Biochemist: The target is a eukaryotic peptidylprolyl isomerase, and the binder is a nanobody.

Target: MPIDIGISEADLEKRGYILHTTKPGAAGGVKPTEGKKIVMSYKGMLVDGTVFDQSERFETLIGVGAVIGGWDKGVMEMTVGQEGRLVCHHTHAYGADGDPTPPAIPPFATLVFDVKLLNIL

Starting design: EVQLLESGGGLVQPGGSLRLSCAASGRTSSIKLMGWFRQAPGKGREFVATIKWSSGITYYGDSVKGRFTISRDNSKNTAYLQMNSLRAEDTAVYYCAALVYLDDTPTLSETEEYWGQGTQVTVSS

The predicted pose of the binder on its target:
Amino acid sequence: MPIDIGISEADLEKRGYILHTTKPGAAGGVKPTEGKKIVMSYKGMLVDGTVFDQSERFETLIGVGAVIGGWDKGVMEMTVGQEGRLVCHHTHAYGADGDPTPPAIPPFATLVFDVKLLNIL
Amino acid sequence: EVQLLESGGGLVQPGGSLRLSCAASGRTSSIKLMGWFRQAPGKGREFVATIKWSSGITYYGDSVKGRFTISRDNSKNTAYLQMNSLRAEDTAVYYCAALVYLDDTPTLSETEEYWGQGTQVTVSS
Repeated sequence: MPIDIGISEADLEKRGYILHTTKPGAAGGVKPTEGKKIVMSYKGMLVDGTVFDQSERFETLIGVGAVIGGWDKGVMEMTVGQEGRLVCHHTHAYGADGDPTPPAIPPFATLVFDVKLLNIL
Repeated sequence: EVQLLESGGGLVQPGGSLRLSCAASGRTSSIKLMGWFRQAPGKGREFVATIKWSSGITYYGDSVKGRFTISRDNSKNTAYLQMNSLRAEDTAVYYCAALVYLDDTPTLSETEEYWGQGTQVTVSS
């Protein structure tokens, strides 16, 4: 069963990514800024539902190219405690080449992430 | 583990130029990206620039776009920051950073952060 990404592929291509909030963060919450270290949990999936990566606790610098483009832009829109479904067009992910490393990400893959911003360090 | 050796800092007049270098040694086989952050007295650490190691794609903080250029030499495991049109507000300790994959997966695998000891850049007349 394909995942409903909540946006047409044409519109996703124009945006590069979209973040669908599934649980709001705390009122008045803080957003990460470029270069901040953040803590995330996530589940990364292909549109067909195949999970290619997941973590209960993942630390990264954000907005600096350390992660795929859809994360760099989309996660900086989140506040601490927020949960969402982040959909990344392949131009904001692994592009035409994909990633052959198992579990493989095929060429031109739209990626779907269920994400939670746990903390800004 | 990974060690970062920074060089190239110093005192320069406004409008001048400096070039910073950061050489990585040790377990350098899976460097994901390298870059610079800076910290002025009494301020938090600010993002300056990064470069993705394999692709060469660069990212810049807003305050340095158009003035600073980051580059790399993969054969020497060295990143360079060319700083032009320097201003007093560029005065800071510049820290080299490297993110290194814990394993060879190219996805959202965990990385380790390595930081240099910092090099002082002072821009004053």

How does the nanobody sit?

Structural biologist: Every structure and binding effect here is computed rather than measured. Numbering runs sequentially along each chain, not by an antibody scheme. The nanobody's CDR1, CDR2 and framework cover the target's V64 to A66 loop and nearby E34, G35 and L61. CDR3 reaches the target's aromatic Y42, F58 and W71, as well as its K37.

Biochemist: What about the binder substitutions Y to L at position 59 and E to L at position 110?

Structural biologist: Y59, in CDR2, rests on target V64 and G65, and E110, in CDR3, on target F58. The variant ranks lower than the start. It has no reliable pose, so contacts cannot explain why.

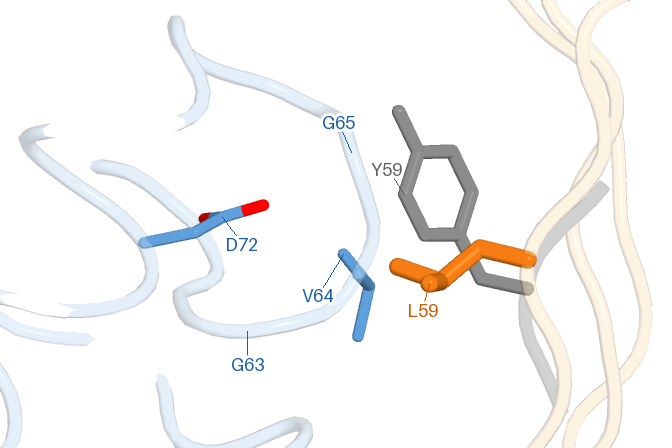
Y to L at position 59 near target V64 and G65, with the old side chain gray, the new one orange and target residues blue. Each close-up shows one of several predicted models, with close polar atoms joined by dashes; some don't hold up in repeat predictions, and the text doesn't count them.

Biochemist: And P to R at position 106 with E to F at position 110?

Structural biologist: In CDR3, P106 touches target T101, and E110 target F58. This variant is expected to be a stronger binder and becomes the running best. R106 forms a salt bridge with target D99, lies against F52 and I105, and hydrogen-bonds to the target backbone at F52, T101 and P103. F110 finds no stable partner. That suggests arginine contributes, though neither substitution is isolated.

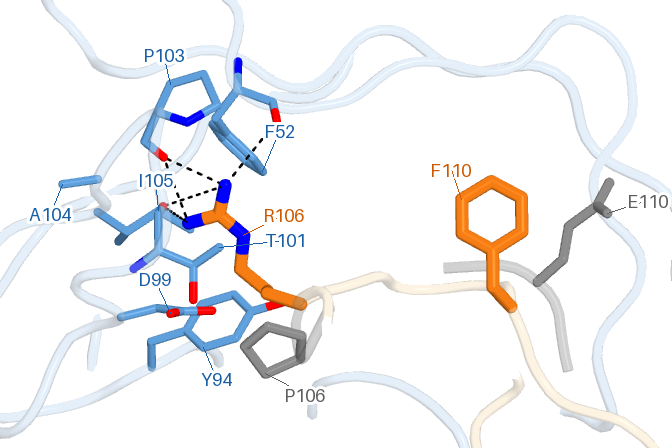
P to R at position 106 and E to F at position 110, with target F52, D99 and T101.

Biochemist: Y to Q at position 59?

Structural biologist: The tyrosine lies on target V64 and G65. The variant ranks about level with the running best, so Y59 stays. Glutamine touches target V64 and hydrogen-bonds to the backbone of G63 and G65, while binder F37 loses target G35. Polar bonds may offset lost packing.

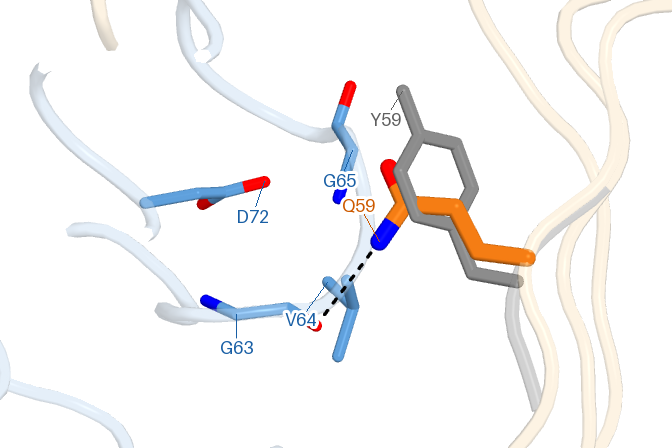
Y to Q at position 59, beside target G63, V64 and G65.

Biochemist: T to P at position 107?

Structural biologist: In the running best, T107 only grazes target D53. Proline ranks higher and is carried forward. It nestles against target F52, Y94 and I105, with a backbone hydrogen bond to Y94, although binder L33 loses target G65. Its rigid, nonpolar ring probably suits this hydrophobic patch.

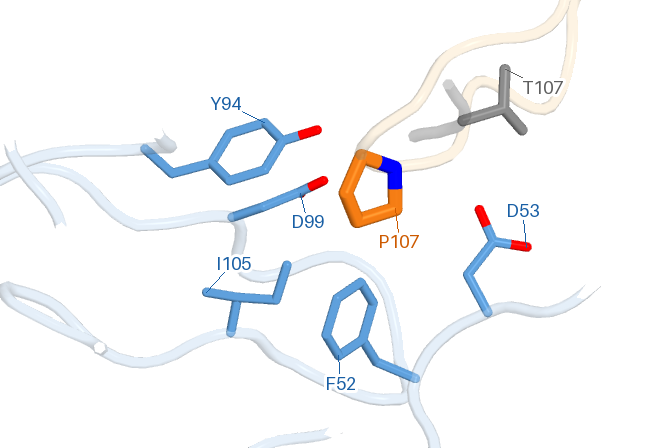
T to P at position 107, among target F52, Y94 and I105.

Biochemist: How about R to P at position 106 with P to S at position 107?

Structural biologist: R106 now leans on target D53, and P107 occupies that patch. The variant ranks far lower than the running best. P106 just brushes target T101, and S107 makes no lasting contact, so this stretch seems to lose its hold.

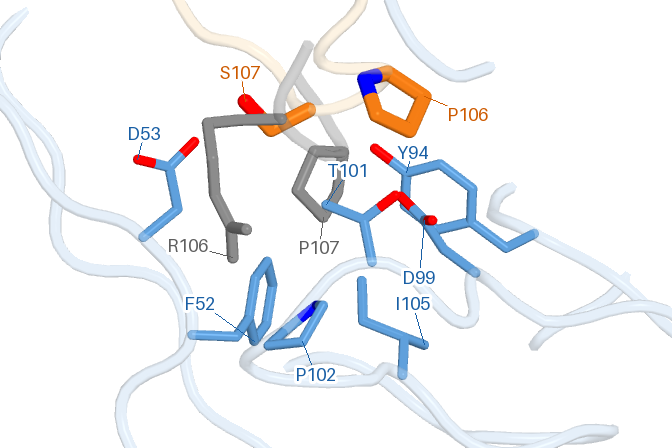
R to P at position 106 and P to S at position 107, with target D53, Y94 and T101.

Biochemist: L to V at position 108 with S to L at position 109?

Structural biologist: L108 sits against target Y42, W71 and F113, its backbone hydrogen-bonded to Y94, while S109 has no consistent partner. This variant is expected to be a weaker binder. V108 touches only target Y94, and L109 takes over target Y42 and W71, adding F58 and V67. Binder P107 loses target F52 and its bond to Y94, suggesting that the neighboring leucine fills the aromatic pocket by displacing the loop.

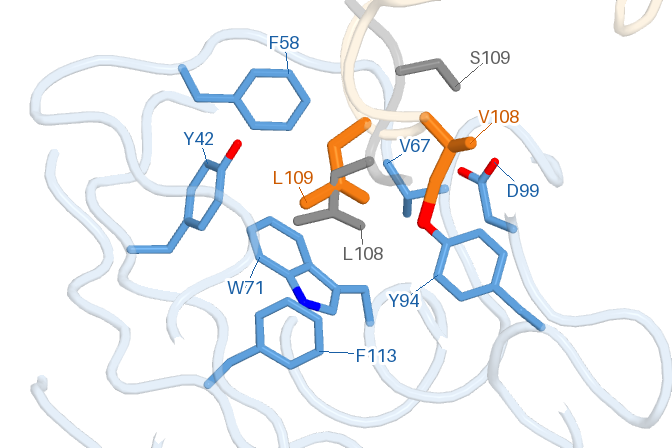
L to V at position 108 and S to L at position 109, with target Y42, W71 and Y94.

Biochemist: And L to V at position 108 with E to Y at position 113?

Structural biologist: L108 fills that pocket, and E113, also in CDR3, forms a salt bridge with target K37. The variant ranks far lower. No dependable pose emerges, so disruption of two anchors is only a guess.

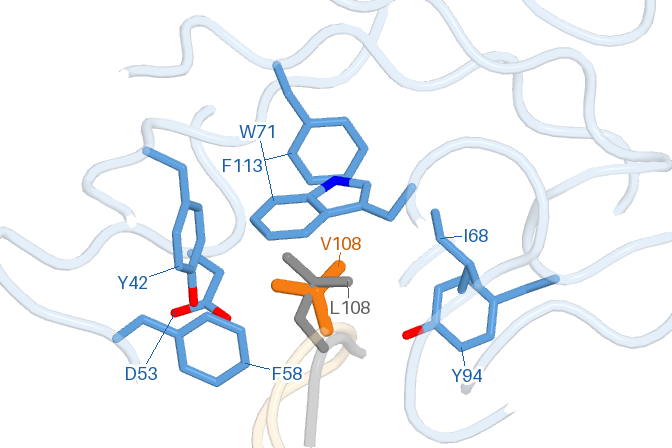
L to V at position 108, with target Y42, W71 and F113.

Biochemist: Y to L at position 59 with R to W at position 106?

Structural biologist: Y59 covers target V64 and G65, and R106 meets target D53. This pair ranks lower. L59 keeps only V64, while W106 lies against target F52 and D53. Reduced loop coverage or the lost positive charge could be responsible.

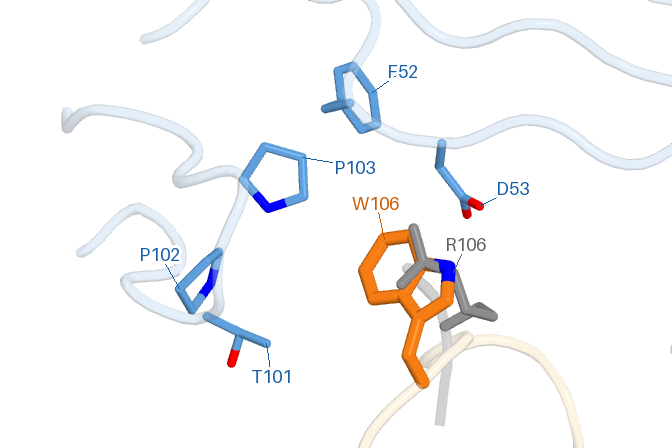
R to W at position 106 near target F52 and D53, with the old binder laid onto the new pose.

Biochemist: K to N at position 52 with Y to P at position 101?

Structural biologist: K52, in CDR2, touches target G65, while Y101, in CDR3, has no regular contact. The variant is expected to be a stronger binder, and both substitutions are kept. Neither new residue holds the target, but binder L33 regains target G65, and binder D62 gains a backbone hydrogen bond to target E34. The benefit may be indirect, through loop shape.

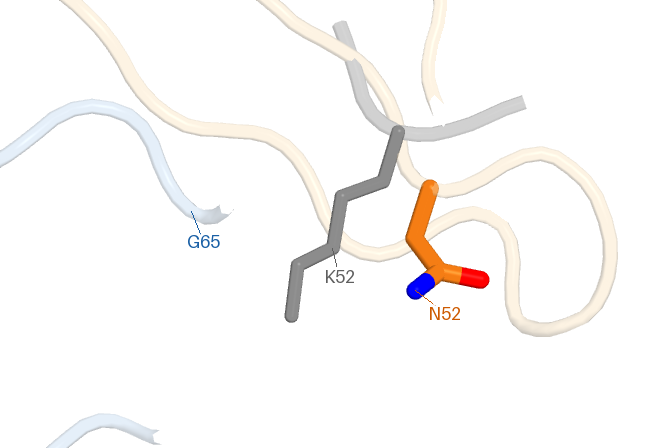
K to N at position 52, beside target G65.

Biochemist: Y to P at position 59 with L to F at position 108?

Structural biologist: Y59 still covers target V64 and G65. L108 now contacts target Y42, F58, W71 and F113, with a backbone bond to D53. The variant ranks lower. F108 adds target V67 and I68, but P59 keeps only target V64, and binder D62 loses its new bond. Proline may distort its strand, or phenylalanine may crowd the pocket.

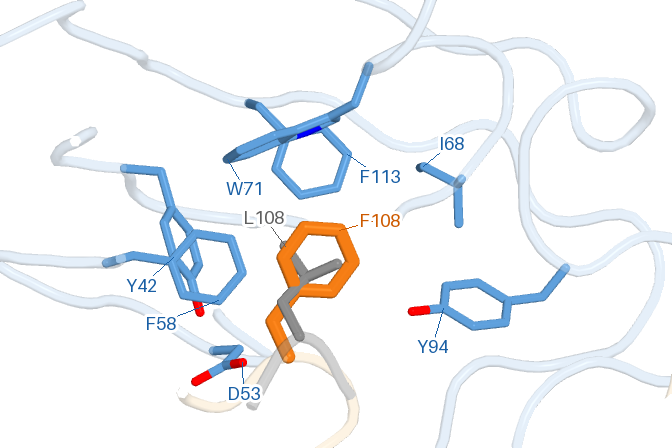
L to F at position 108, among target Y42, F58, I68 and W71.

Biochemist: What does E to Y at position 113 do alone?

Structural biologist: E113 pairs with target K37 and touches L61. This variant is expected to be a much weaker binder. Tyrosine lies on target L61 and hydrogen-bonds to its backbone, but the salt bridge disappears and binder L99 loses L61. The new bond apparently cannot replace that charge pairing and packing.

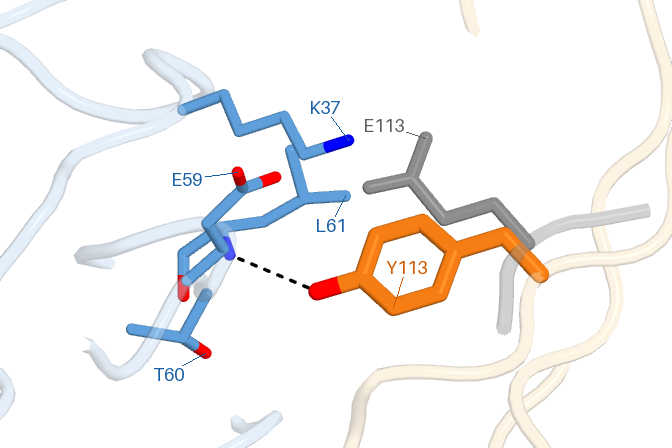
E to Y at position 113, near target K37 and L61.

Biochemist: Y to A at position 59 with L to I at position 108?

Structural biologist: Y59 rests on target V64 and G65, and L108 in the aromatic pocket. The variant ranks far lower and cannot be placed with confidence. Removing the ring and moving a side-chain branch might both spoil the fit.

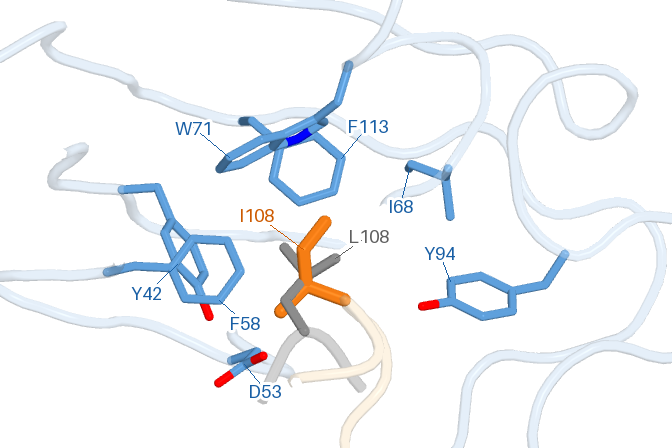
L to I at position 108, with target Y42, F58 and W71.

Biochemist: L to Q at position 33 with E to W at position 113?

Structural biologist: L33, in CDR1, contacts target G65 and A66, and E113 target K37 and L61. This pair ranks far lower. Its pose is too uncertain to read, though losing the acid fits the earlier results at position 113.

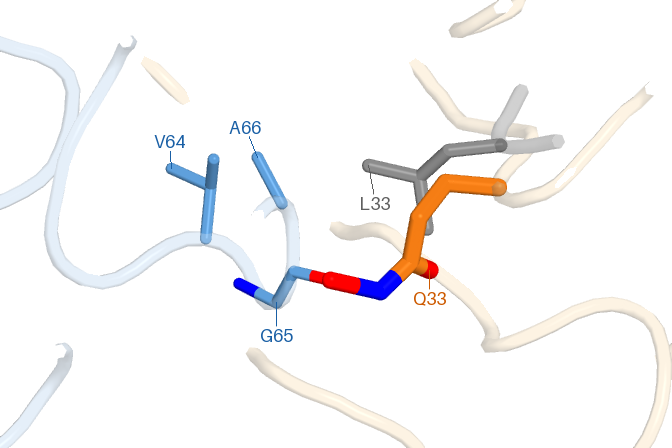
L to Q at position 33, beside target V64, G65 and A66.

Biochemist: P to K at position 107 with L to I at position 108?

Structural biologist: P107 touches target F52, D53, Y94 and I105, next to L108 in its pocket. The variant is expected to be a weaker binder. K107 gains a salt bridge with target D99 and hydrogen bonds to the backbone of T101 and P103, but stops packing against Y94. I108 loses target F58. Added polar contacts may not repay lost rigidity and fit.

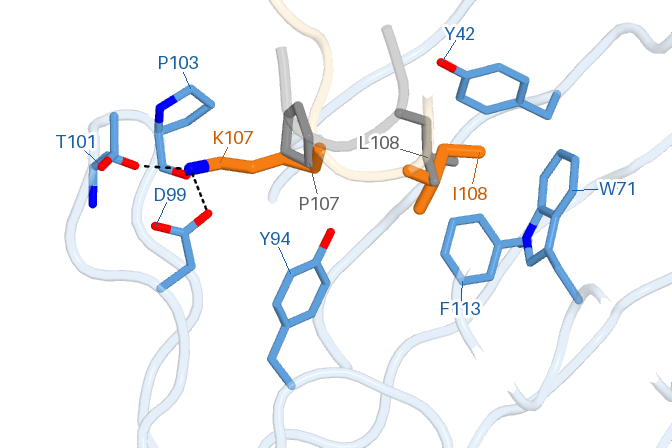
P to K at position 107 and L to I at position 108, with target Y42, W71 and D99.

Biochemist: S to K at position 109?

Structural biologist: S109 only skims target F58. Lysine ranks lower. It skims F58 too, and binder D62 loses its bond to target E34. The local contacts offer little explanation.

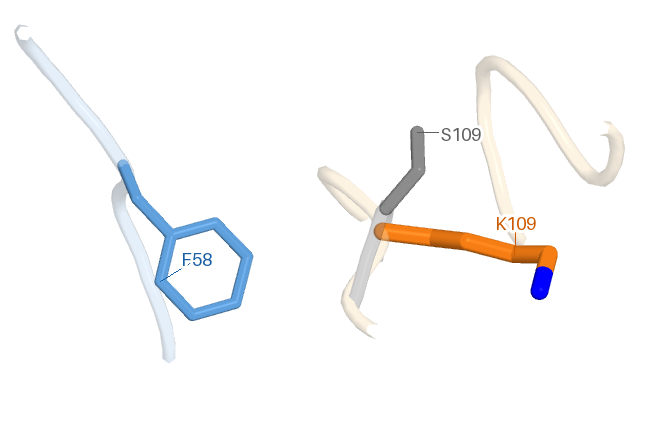
S to K at position 109, beside target F58.

Biochemist: L to I at position 102 with S to G at position 109?

Structural biologist: L102, in CDR3, has no settled target contact, and S109 grazes target F58. The variant ranks higher and becomes the running best. Contacts are essentially unchanged. Glycine might ease the turn beside L108, but either substitution could matter.

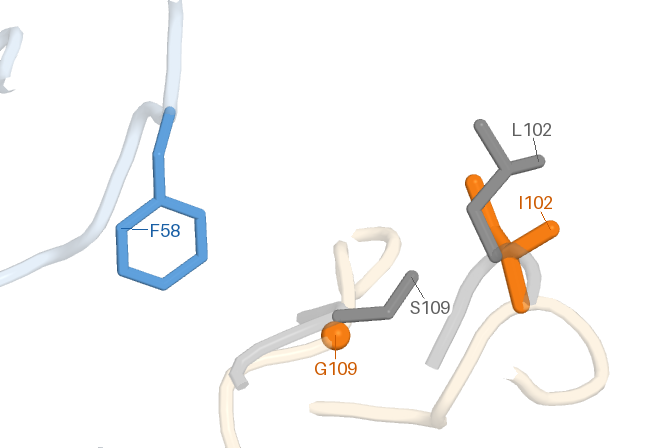
L to I at position 102 and S to G at position 109, with target F58.

Biochemist: T to E at position 111?

Structural biologist: T111, in CDR3, makes no persistent contact with the target. The variant ranks lower, so threonine stays. Glutamate makes none either, which leaves the result unexplained.

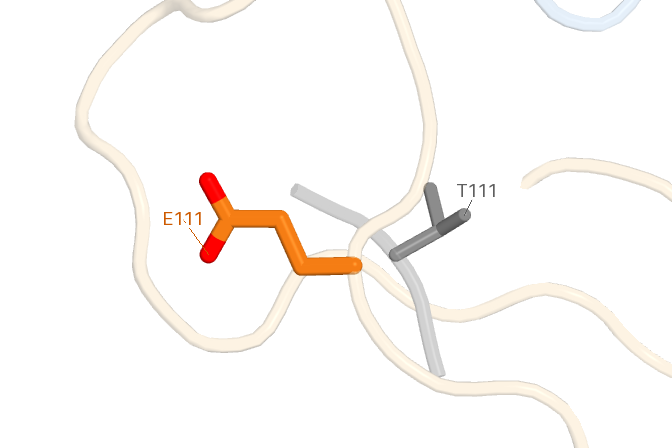
T to E at position 111, with no target residue close enough to draw.

Biochemist: Which design is best overall?

Structural biologist: The one carrying N52, P101, I102, R106, P107, G109 and F110. It is expected to be a much stronger binder than the start, and its interface is confidently predicted.

Final design: EVQLLESGGGLVQPGGSLRLSCAASGRTSSIKLMGWFRQAPGKGREFVATINWSSGITYYGDSVKGRFTISRDNSKNTAYLQMNSLRAEDTAVYYCAALVPIDDTRPLGFTEEYWGQGTQVTVSS

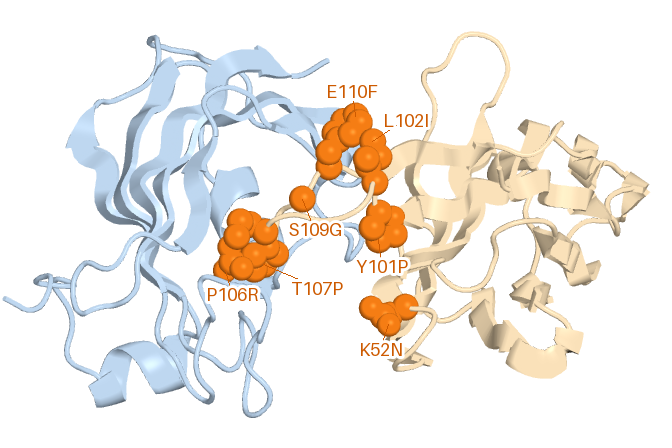
The final complex, with the target pale blue, the binder pale orange and side chains that differ from the start as orange spheres.

Biochemist: So what does this target want from a binder?

Structural biologist: The predictions favor a CDR3 with proline at 107 against target Y94 and I105, leucine at 108 among target Y42, F58 and W71, and glutamate at 113 paired with target K37. Single substitutions support 107 and 113, whereas L108, and R106 beside target D53, rest on paired changes. Binder K32, L33, F47, T50 and Y59 hold the target's V64 to A66 loop, with glutamine about as good at 59, while binder F37 and L99 cover target L61.

They disfavor aromatics at 113, lysine at 109 and glutamate at 111, along with the variants that replace L108 or put leucine, proline or alanine at 59. Preserving the fit of CDR3 appears to count for more than simply adding contacts.